Interviewer: The target is a DUF3298 domain-containing protein from Bacteroidales.

Target sequence: MNVPEQVKNEARPLIEQYGDSFDYLGNREGQEAYLFRFPDDATVGFPFLYLFKDGEAMEVTGPGVFDFIDLYTPGIEDADEVGVE

Starting antibody Fv: VH: QVQLQESGPGLVKPSETLSLTCTVSGGSISRQLWSWIRQPPGKGLEWIGYILSRFLEVYNPSLKSRVTISVDTAKNQFSLNLNSVTAADTAVYYCARHGPDDSGGSHDILGMDVWGQGTPVTVSS VL: DIVMTQSPLSLPVTPGEPASMSCRSSQSLLDRNGVNKLDWYLQKPGQSPQLLIYLASNRASGVSDRFSGSGSGTNFTLKISRVEAEDVGVYYCMQSREVPFTFGPGTKVDIK

Predicted complex (target, then binder):
């Protein structure tokens, strides 16, 4: 799986410390999401989510990050807004 | 500090598209979460949807088939399009920021701490 | 959808006296971090809503310490320690625990 260079650029501090491993969460109306994968023996605070659209990337983290991650899980009523696919 | 101003036509004919723009001043639209809300005359508030910068749009399922929210970062604006309007879409429309400003890369869906003045829209023949 | 209810719907008040109103949700507003996703807004006559309290108990910037929020889960309270004439308006609670975000019907506060 190829992670976009723009996502890697946003995640540079984490990549330098932990390696360049990501989970792909899906595509939602042309917007893709990647979750940084920490090594099994690392424990960190909140997840680091990377949104990618039209060649640009944005990091999302902190307490609210789960509300955005959950948009890429199946079973939410509005599939257009939550990336059920 | 940050200020929001809605603009657009006050009168729209049934079956046409309602188009509104929210202009952001005193801050950047990037890396922020922005909502549209409406209030029919004499009634309560209805959340329409939000957009996270230009990356992610989420809509009220009751409006999902007719609504689009978009961002123009060059103009520091975000917009609402609502298709196929009826008299039921008559309301005051507000734009709002979810804040406080979290330009440091941490994003929470927090309370709407800045609102526009609101723009009345009437759907009538 | 999470249904929000408020009581009372109409609250006549006397300046200088305390006031209290409640908001209830059809399901818990606690998220996985133990945070209650409940906000309070005031809409003064002829004005846009303004944020008073976020996440159940935190006062927004510039909001008087006469306002306090409390509660958890499905039952929330907004209190005004001493009502002032400028507090007149409709008070809305709103949940942001899940989409769609939903408001209560409002508590209209008027001077008696």

Designer: Every structure and binding outcome here is a prediction from modelled interfaces, not a measurement.

Interviewer: Numbering each chain sequentially, the first round changes heavy phenylalanine 55 to isoleucine. What happens?

Designer: Computed binding goes up, and this becomes the template. In CDR-H2, Phe55 lies against the target's Leu51, Glu56, Ala57 and Met58. Isoleucine keeps that patch and adds Phe52, so a compact, branched side chain may fit these strands better. Nearby, the backbone of heavy Glu57 gains a hydrogen bond to target Gln31.

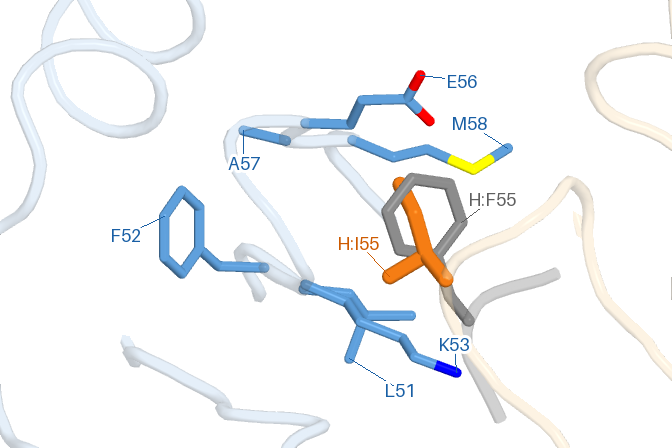
Heavy phenylalanine 55 to isoleucine, with the old side chain gray, the new one orange, and target residues including Leu51, Phe52 and Met58 blue. In every panel, a dashed line is a polar contact in that particular model; the discussion ignores those that don't recur across predictions.

Interviewer: What about heavy glutamate 57 to aspartate?

Designer: Computed binding is about level, so the template stays. Glu57 makes backbone hydrogen bonds to target Arg28 and Gln31 and a salt bridge with Lys53. The shorter aspartate has only a hydrogen bond to Gln31, which suggests the salt bridge is dispensable.

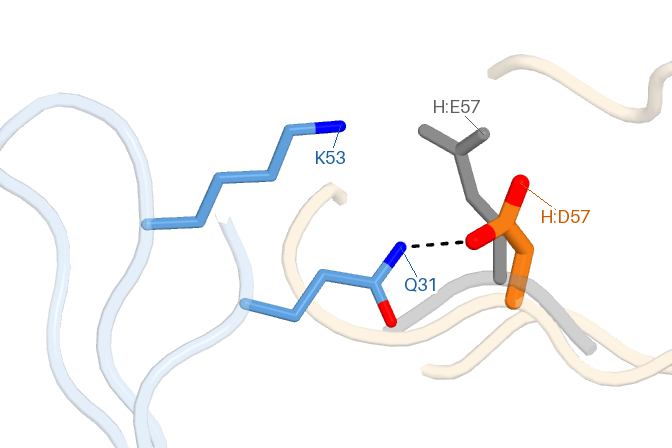
Heavy glutamate 57 to aspartate, with target Gln31 and Lys53.

Interviewer: In CDR-H3, what comes of heavy histidine 107 to phenylalanine together with isoleucine 109 to tryptophan?

Designer: The result is a better predicted binder, and both substitutions enter the template. His107 touches target Met58, whereas phenylalanine meets Val60 and Phe68, nonpolar partners suited to its ring. Trp109 gives up isoleucine's contacts with target Asp67 and Phe68 and finds no lasting partner, while heavy Leu110 takes over at Asp67. Since the substitutions come together, neither can be credited alone.

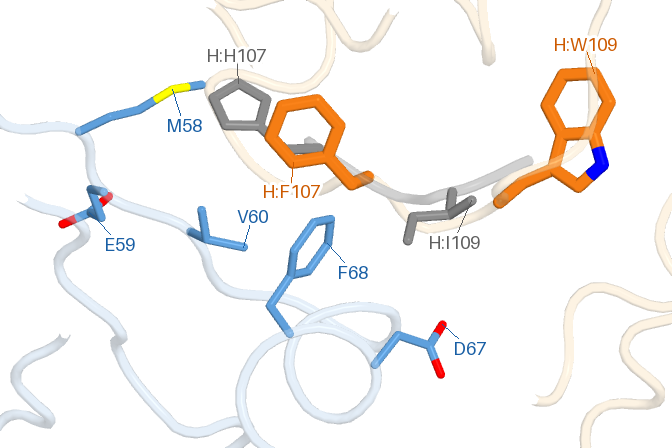
Heavy histidine 107 to phenylalanine and isoleucine 109 to tryptophan, with target Met58, Val60, Asp67 and Phe68.

Interviewer: And heavy isoleucine 55 to proline?

Designer: Computed binding goes down sharply, so isoleucine stays. Proline touches target Leu51 and Lys53 and makes a backbone hydrogen bond to Gln31, but leaves Phe52 and the stretch from Glu56 to Met58. Heavy Leu56 also loses target Leu71. Proline's rigid ring probably both covers less of the patch and distorts the loop.

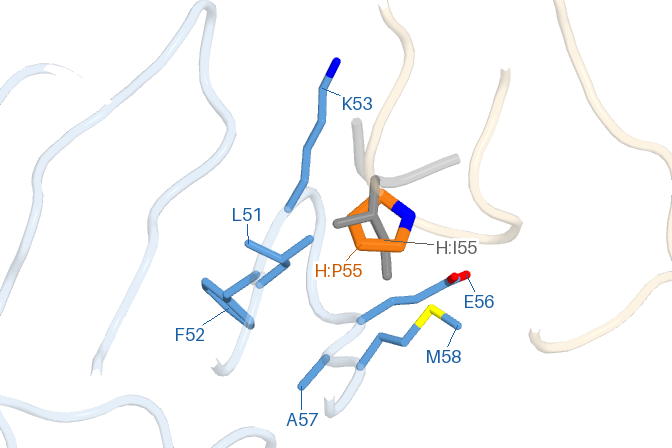
Heavy isoleucine 55 to proline, with target Leu51, Phe52, Lys53 and Met58.

Interviewer: On the light chain, how does aspartate 31 to arginine fare?

Designer: It is a better predicted binder and the new template. Asp31, in CDR-L1, has no stable contact. Arginine lies against target Phe66 and Asp67 and forms salt bridges with Asp67, Asp70 and Glu77. Light Arg32 shifts from Phe66 and Asp70 to Glu77, which light Arg97 also engages. Replacing a negative charge with a positive one beside this acidic cluster is the likely benefit.

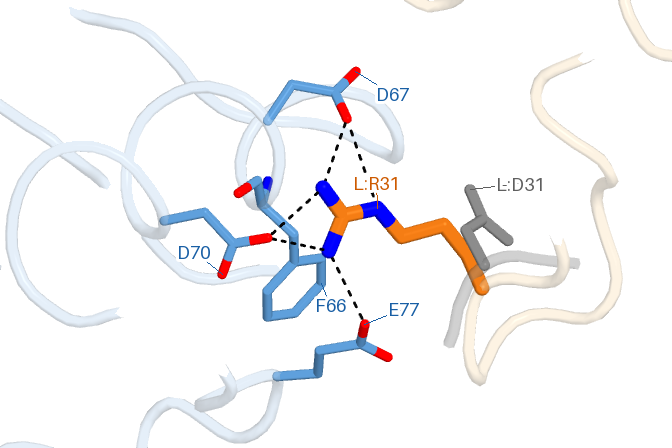
Light aspartate 31 to arginine, with target Phe66, Asp67, Asp70 and Glu77.

Interviewer: What does heavy valine 58 to asparagine do?

Designer: Computed binding goes down, and valine is kept. Both residues touch target Leu71, and asparagine adds a hydrogen bond to Arg28, but heavy Glu57 loses its backbone bond to that same arginine. The new bond may just replace an old one, while leaving a polar amide against a leucine.

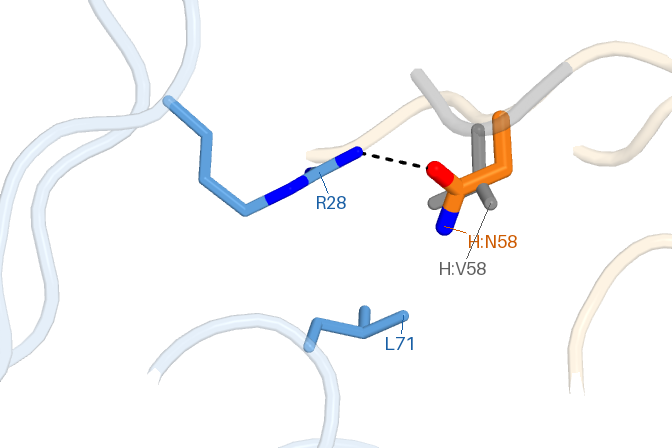
Heavy valine 58 to asparagine, with target Arg28 and Leu71.

Interviewer: And heavy leucine 56 to phenylalanine?

Designer: That makes a poorer predicted binder, so it is dropped. Leu56 sits among target Leu51, Phe68 and Leu71. Phenylalanine keeps these and reaches Gln31 and Tyr72, while heavy Glu57 loses its backbone bond to Arg28. The ring may nudge the loop out of place despite touching more of the target.

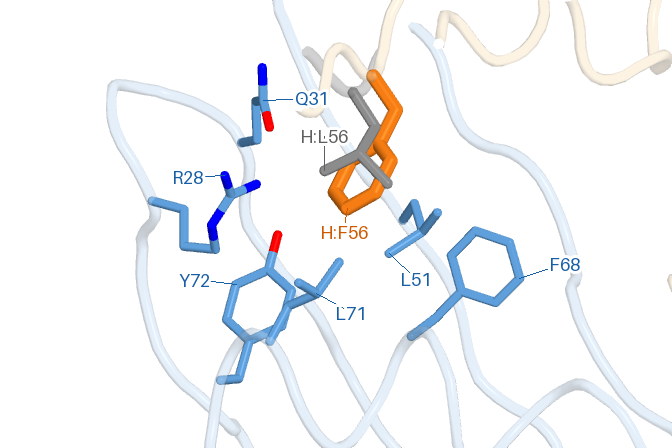
Heavy leucine 56 to phenylalanine, with target Gln31, Leu51, Phe68, Leu71 and Tyr72.

Interviewer: Suppose light arginine 31 to lysine comes with light arginine 97 to threonine?

Designer: Computed binding hardly moves, and the template keeps both arginines. Lysine holds the salt bridges to target Asp67 and Asp70 but loses Phe66 and Glu77. In CDR-L3, threonine gives up Arg97's bridges to Asp70 and Glu77. Light Arg32 returns to Phe66 and Asp70, so neighbouring positive charges seem able to cover for one another.

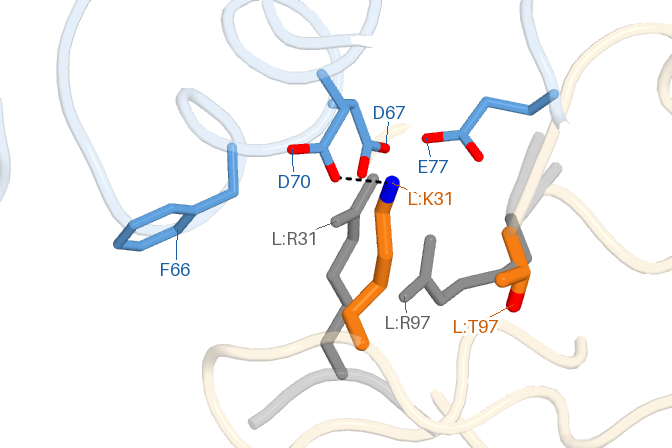
Light arginine 31 to lysine and arginine 97 to threonine, with target Phe66, Asp67, Asp70 and Glu77.

Interviewer: How does heavy glutamate 57 to aspartate do on the current template?

Designer: Again computed binding is essentially unchanged, and glutamate remains. Aspartate keeps the backbone bond to target Arg28 this time and hydrogen bonds to Gln31. The Lys53 salt bridge again disappears at no evident cost.

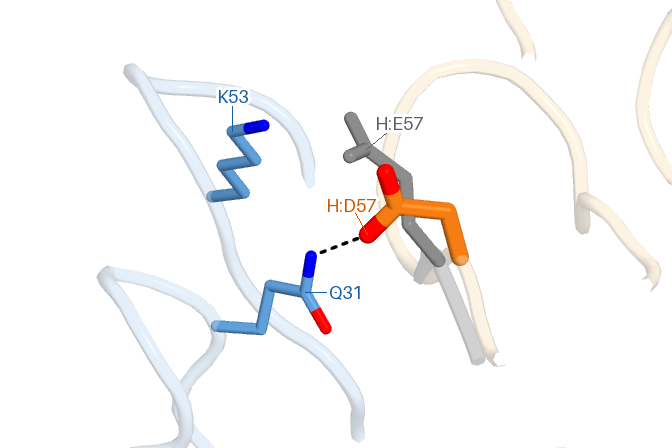
Heavy glutamate 57 to aspartate, with target Gln31 and Lys53.

Interviewer: What about light arginine 32 to glutamine?

Designer: It is a comparable predicted binder, so the template stands. Glutamine preserves arginine's contact and backbone hydrogen bond with target Glu77, and adds a hydrogen bond to Asp78. A backbone bond needs no charged side chain, which may explain the tolerance.

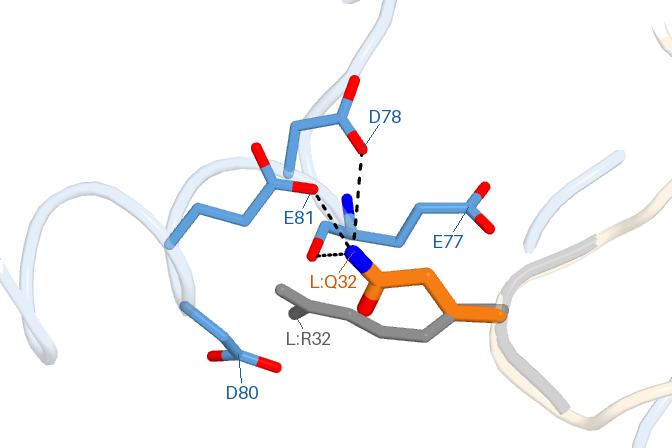
Light arginine 32 to glutamine, with target Glu77 and Asp78.

Interviewer: The next round pairs heavy isoleucine 55 to valine with leucine 56 to histidine. What follows?

Designer: Computed binding goes down, and neither is kept. The smaller valine loses target Phe52 and Met58. Histidine retains Leu51 and Phe68 and hydrogen bonds to Tyr72, but lets go of Leu71. Both reduce nonpolar contact, so either could be responsible.

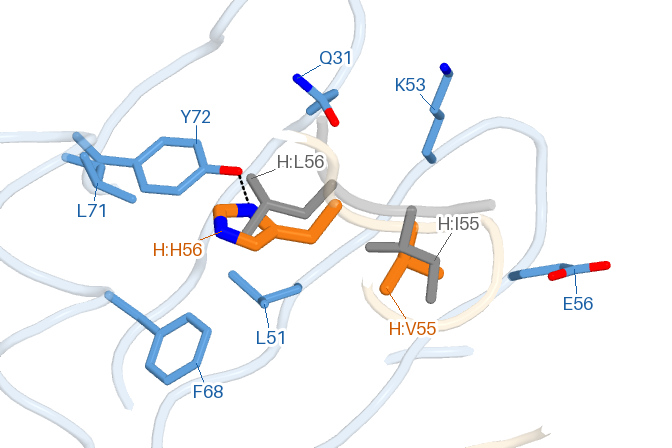
Heavy isoleucine 55 to valine and leucine 56 to histidine, with target Leu51, Phe68, Leu71 and Tyr72.

Interviewer: And heavy isoleucine 55 to aspartate?

Designer: This is a far poorer predicted binder, and the template is unchanged. Aspartate abandons isoleucine's whole patch and only grazes target Gln31 and Lys53. Heavy Leu56 loses target Leu51, and heavy Glu57 loses Gln31 and Lys53. A short, charged side chain is costly to bury, which probably unseats this part of the loop.

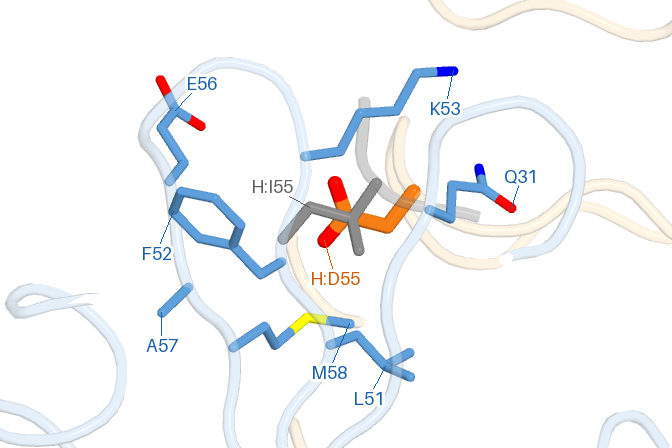
Heavy isoleucine 55 to aspartate, with target Gln31, Leu51, Lys53 and Met58.

Interviewer: What of heavy isoleucine 55 to arginine, along with light serine 96 to arginine?

Designer: Computed binding goes down steeply, so both are discarded. Heavy Arg55 trades isoleucine's contacts for a backbone bond to target Gln31. Light residue 96, in CDR-L3, only brushes target Asp67 as either serine or arginine. The vacated patch fits the earlier losses at heavy 55, though this round cannot separate the substitutions.

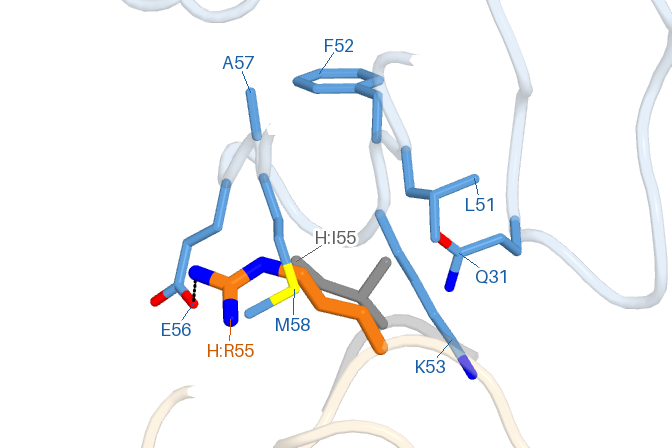
Heavy isoleucine 55 to arginine, with target Gln31, Leu51, Phe52 and Met58.

Interviewer: How about heavy serine 53 to alanine?

Designer: Computed binding holds steady, and serine stays. Either residue makes only glancing contact with target Met58, so the hydroxyl appears to contribute little in this part of CDR-H2.

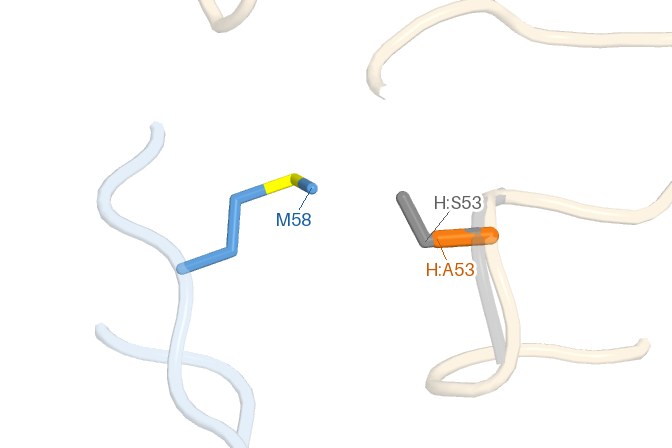
Heavy serine 53 to alanine, with target Met58.

Interviewer: And light arginine 31 to histidine?

Designer: The design is a poorer predicted binder, so arginine is retained. Histidine still touches target Phe66, but the salt bridges to Asp67, Asp70 and Glu77 vanish. Light Arg32 picks up Asp70, apparently without making up the loss. Histidine is shorter and mostly neutral, so this result and the lysine round together point to a long, positive side chain.

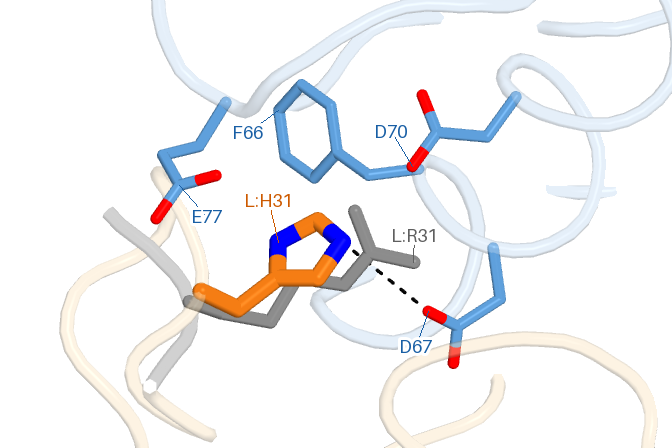
Light arginine 31 to histidine, with target Phe66, Asp67, Asp70 and Glu77.

Interviewer: What happens with heavy serine 106 to asparagine?

Designer: There is no clear change in computed binding, and the template keeps serine. Ser106 skims target Thr61 and Gly64, while asparagine rests more fully against Thr61. Heavy Phe107 gains a backbone bond to Thr61, but heavy Glu57 loses its bond to target Arg28, so the changes may cancel.

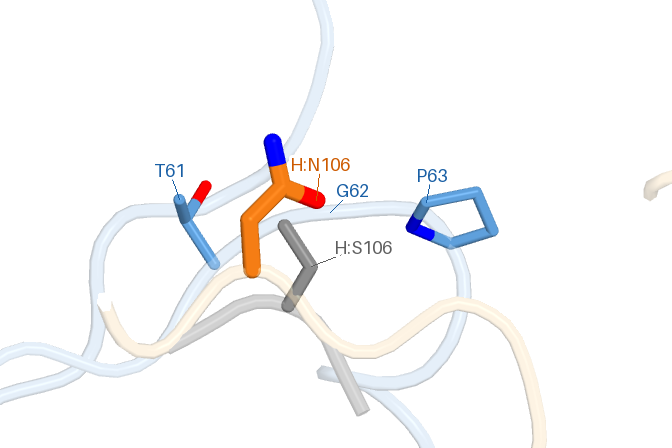
Heavy serine 106 to asparagine, with target Thr61, Gly62 and Pro63.

Interviewer: And heavy phenylalanine 107 to tryptophan?

Designer: It is a similar predicted binder and is not adopted. In the template, Phe107 contacts target Met58, Val60 and Phe68. Tryptophan keeps Met58 and Phe68, loses Val60 and gains a hydrogen bond between its backbone and that of Gly64. The site seems to accept a larger ring without rewarding it.

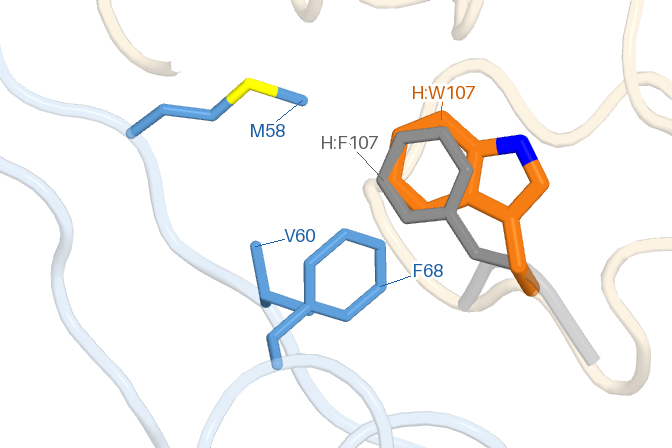
Heavy phenylalanine 107 to tryptophan, with target Met58, Val60 and Phe68.

Interviewer: What about heavy leucine 56 to alanine with phenylalanine 107 to tyrosine?

Designer: Computed binding goes down a long way, and neither carries forward. Alanine loses target Leu71 and scarcely reaches Leu51 or Phe68. Tyrosine leaves Met58, Val60 and Phe68 for Thr61, although heavy Trp109 moves onto Val60 and Phe68. Two nonpolar anchors are disturbed at once, and their shares of the loss are unknown.

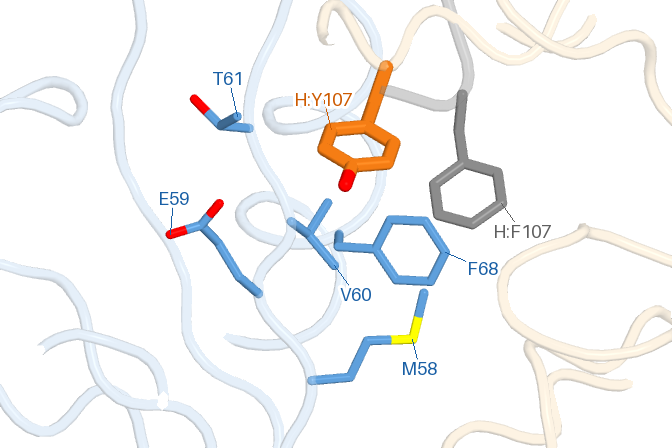
Heavy phenylalanine 107 to tyrosine, with target Met58, Val60, Thr61 and Phe68.

Interviewer: Which design is best overall?

Designer: The template from the fifth round, a far better predicted binder than the start, with a confidently modelled interface. It carries heavy Ile55, Phe107 and Trp109, and light Arg31.

Final sequence: VH: QVQLQESGPGLVKPSETLSLTCTVSGGSISRQLWSWIRQPPGKGLEWIGYILSRILEVYNPSLKSRVTISVDTAKNQFSLNLNSVTAADTAVYYCARHGPDDSGGSFDWLGMDVWGQGTPVTVSS VL: DIVMTQSPLSLPVTPGEPASMSCRSSQSLLRRNGVNKLDWYLQKPGQSPQLLIYLASNRASGVSDRFSGSGSGTNFTLKISRVEAEDVGVYYCMQSREVPFTFGPGTKVDIK

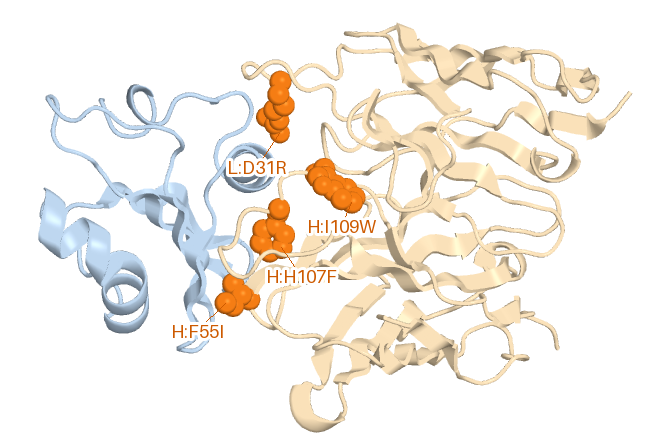
The final complex, with the target pale blue, the binder pale orange and the side chains that differ from the start as orange spheres.

Interviewer: So what does this target want from a binder?

Designer: The predictions favor nonpolar heavy-chain side chains on its hydrophobic surface and positive light-chain ones at its acidic cluster. Isoleucine does best at heavy 55, against target Leu51, Phe52 and Met58. Leucine suits heavy 56, among target Leu51, Phe68 and Leu71, and valine suits heavy 58 beside Leu71. At heavy 107, phenylalanine or tryptophan can cover target Met58 and Phe68. Light 31 favors arginine, or possibly lysine, facing target Asp67 and Asp70. Heavy 53, 57 and 106 and light 32 tolerate the substitutions tried, without predicted gain.

The models argue against proline or charge at heavy 55, a bulky ring at heavy 56, a polar amide at heavy 58, and aspartate or histidine at light 31. They also give no reason to trade a well-fitted nonpolar contact for an extra hydrogen bond.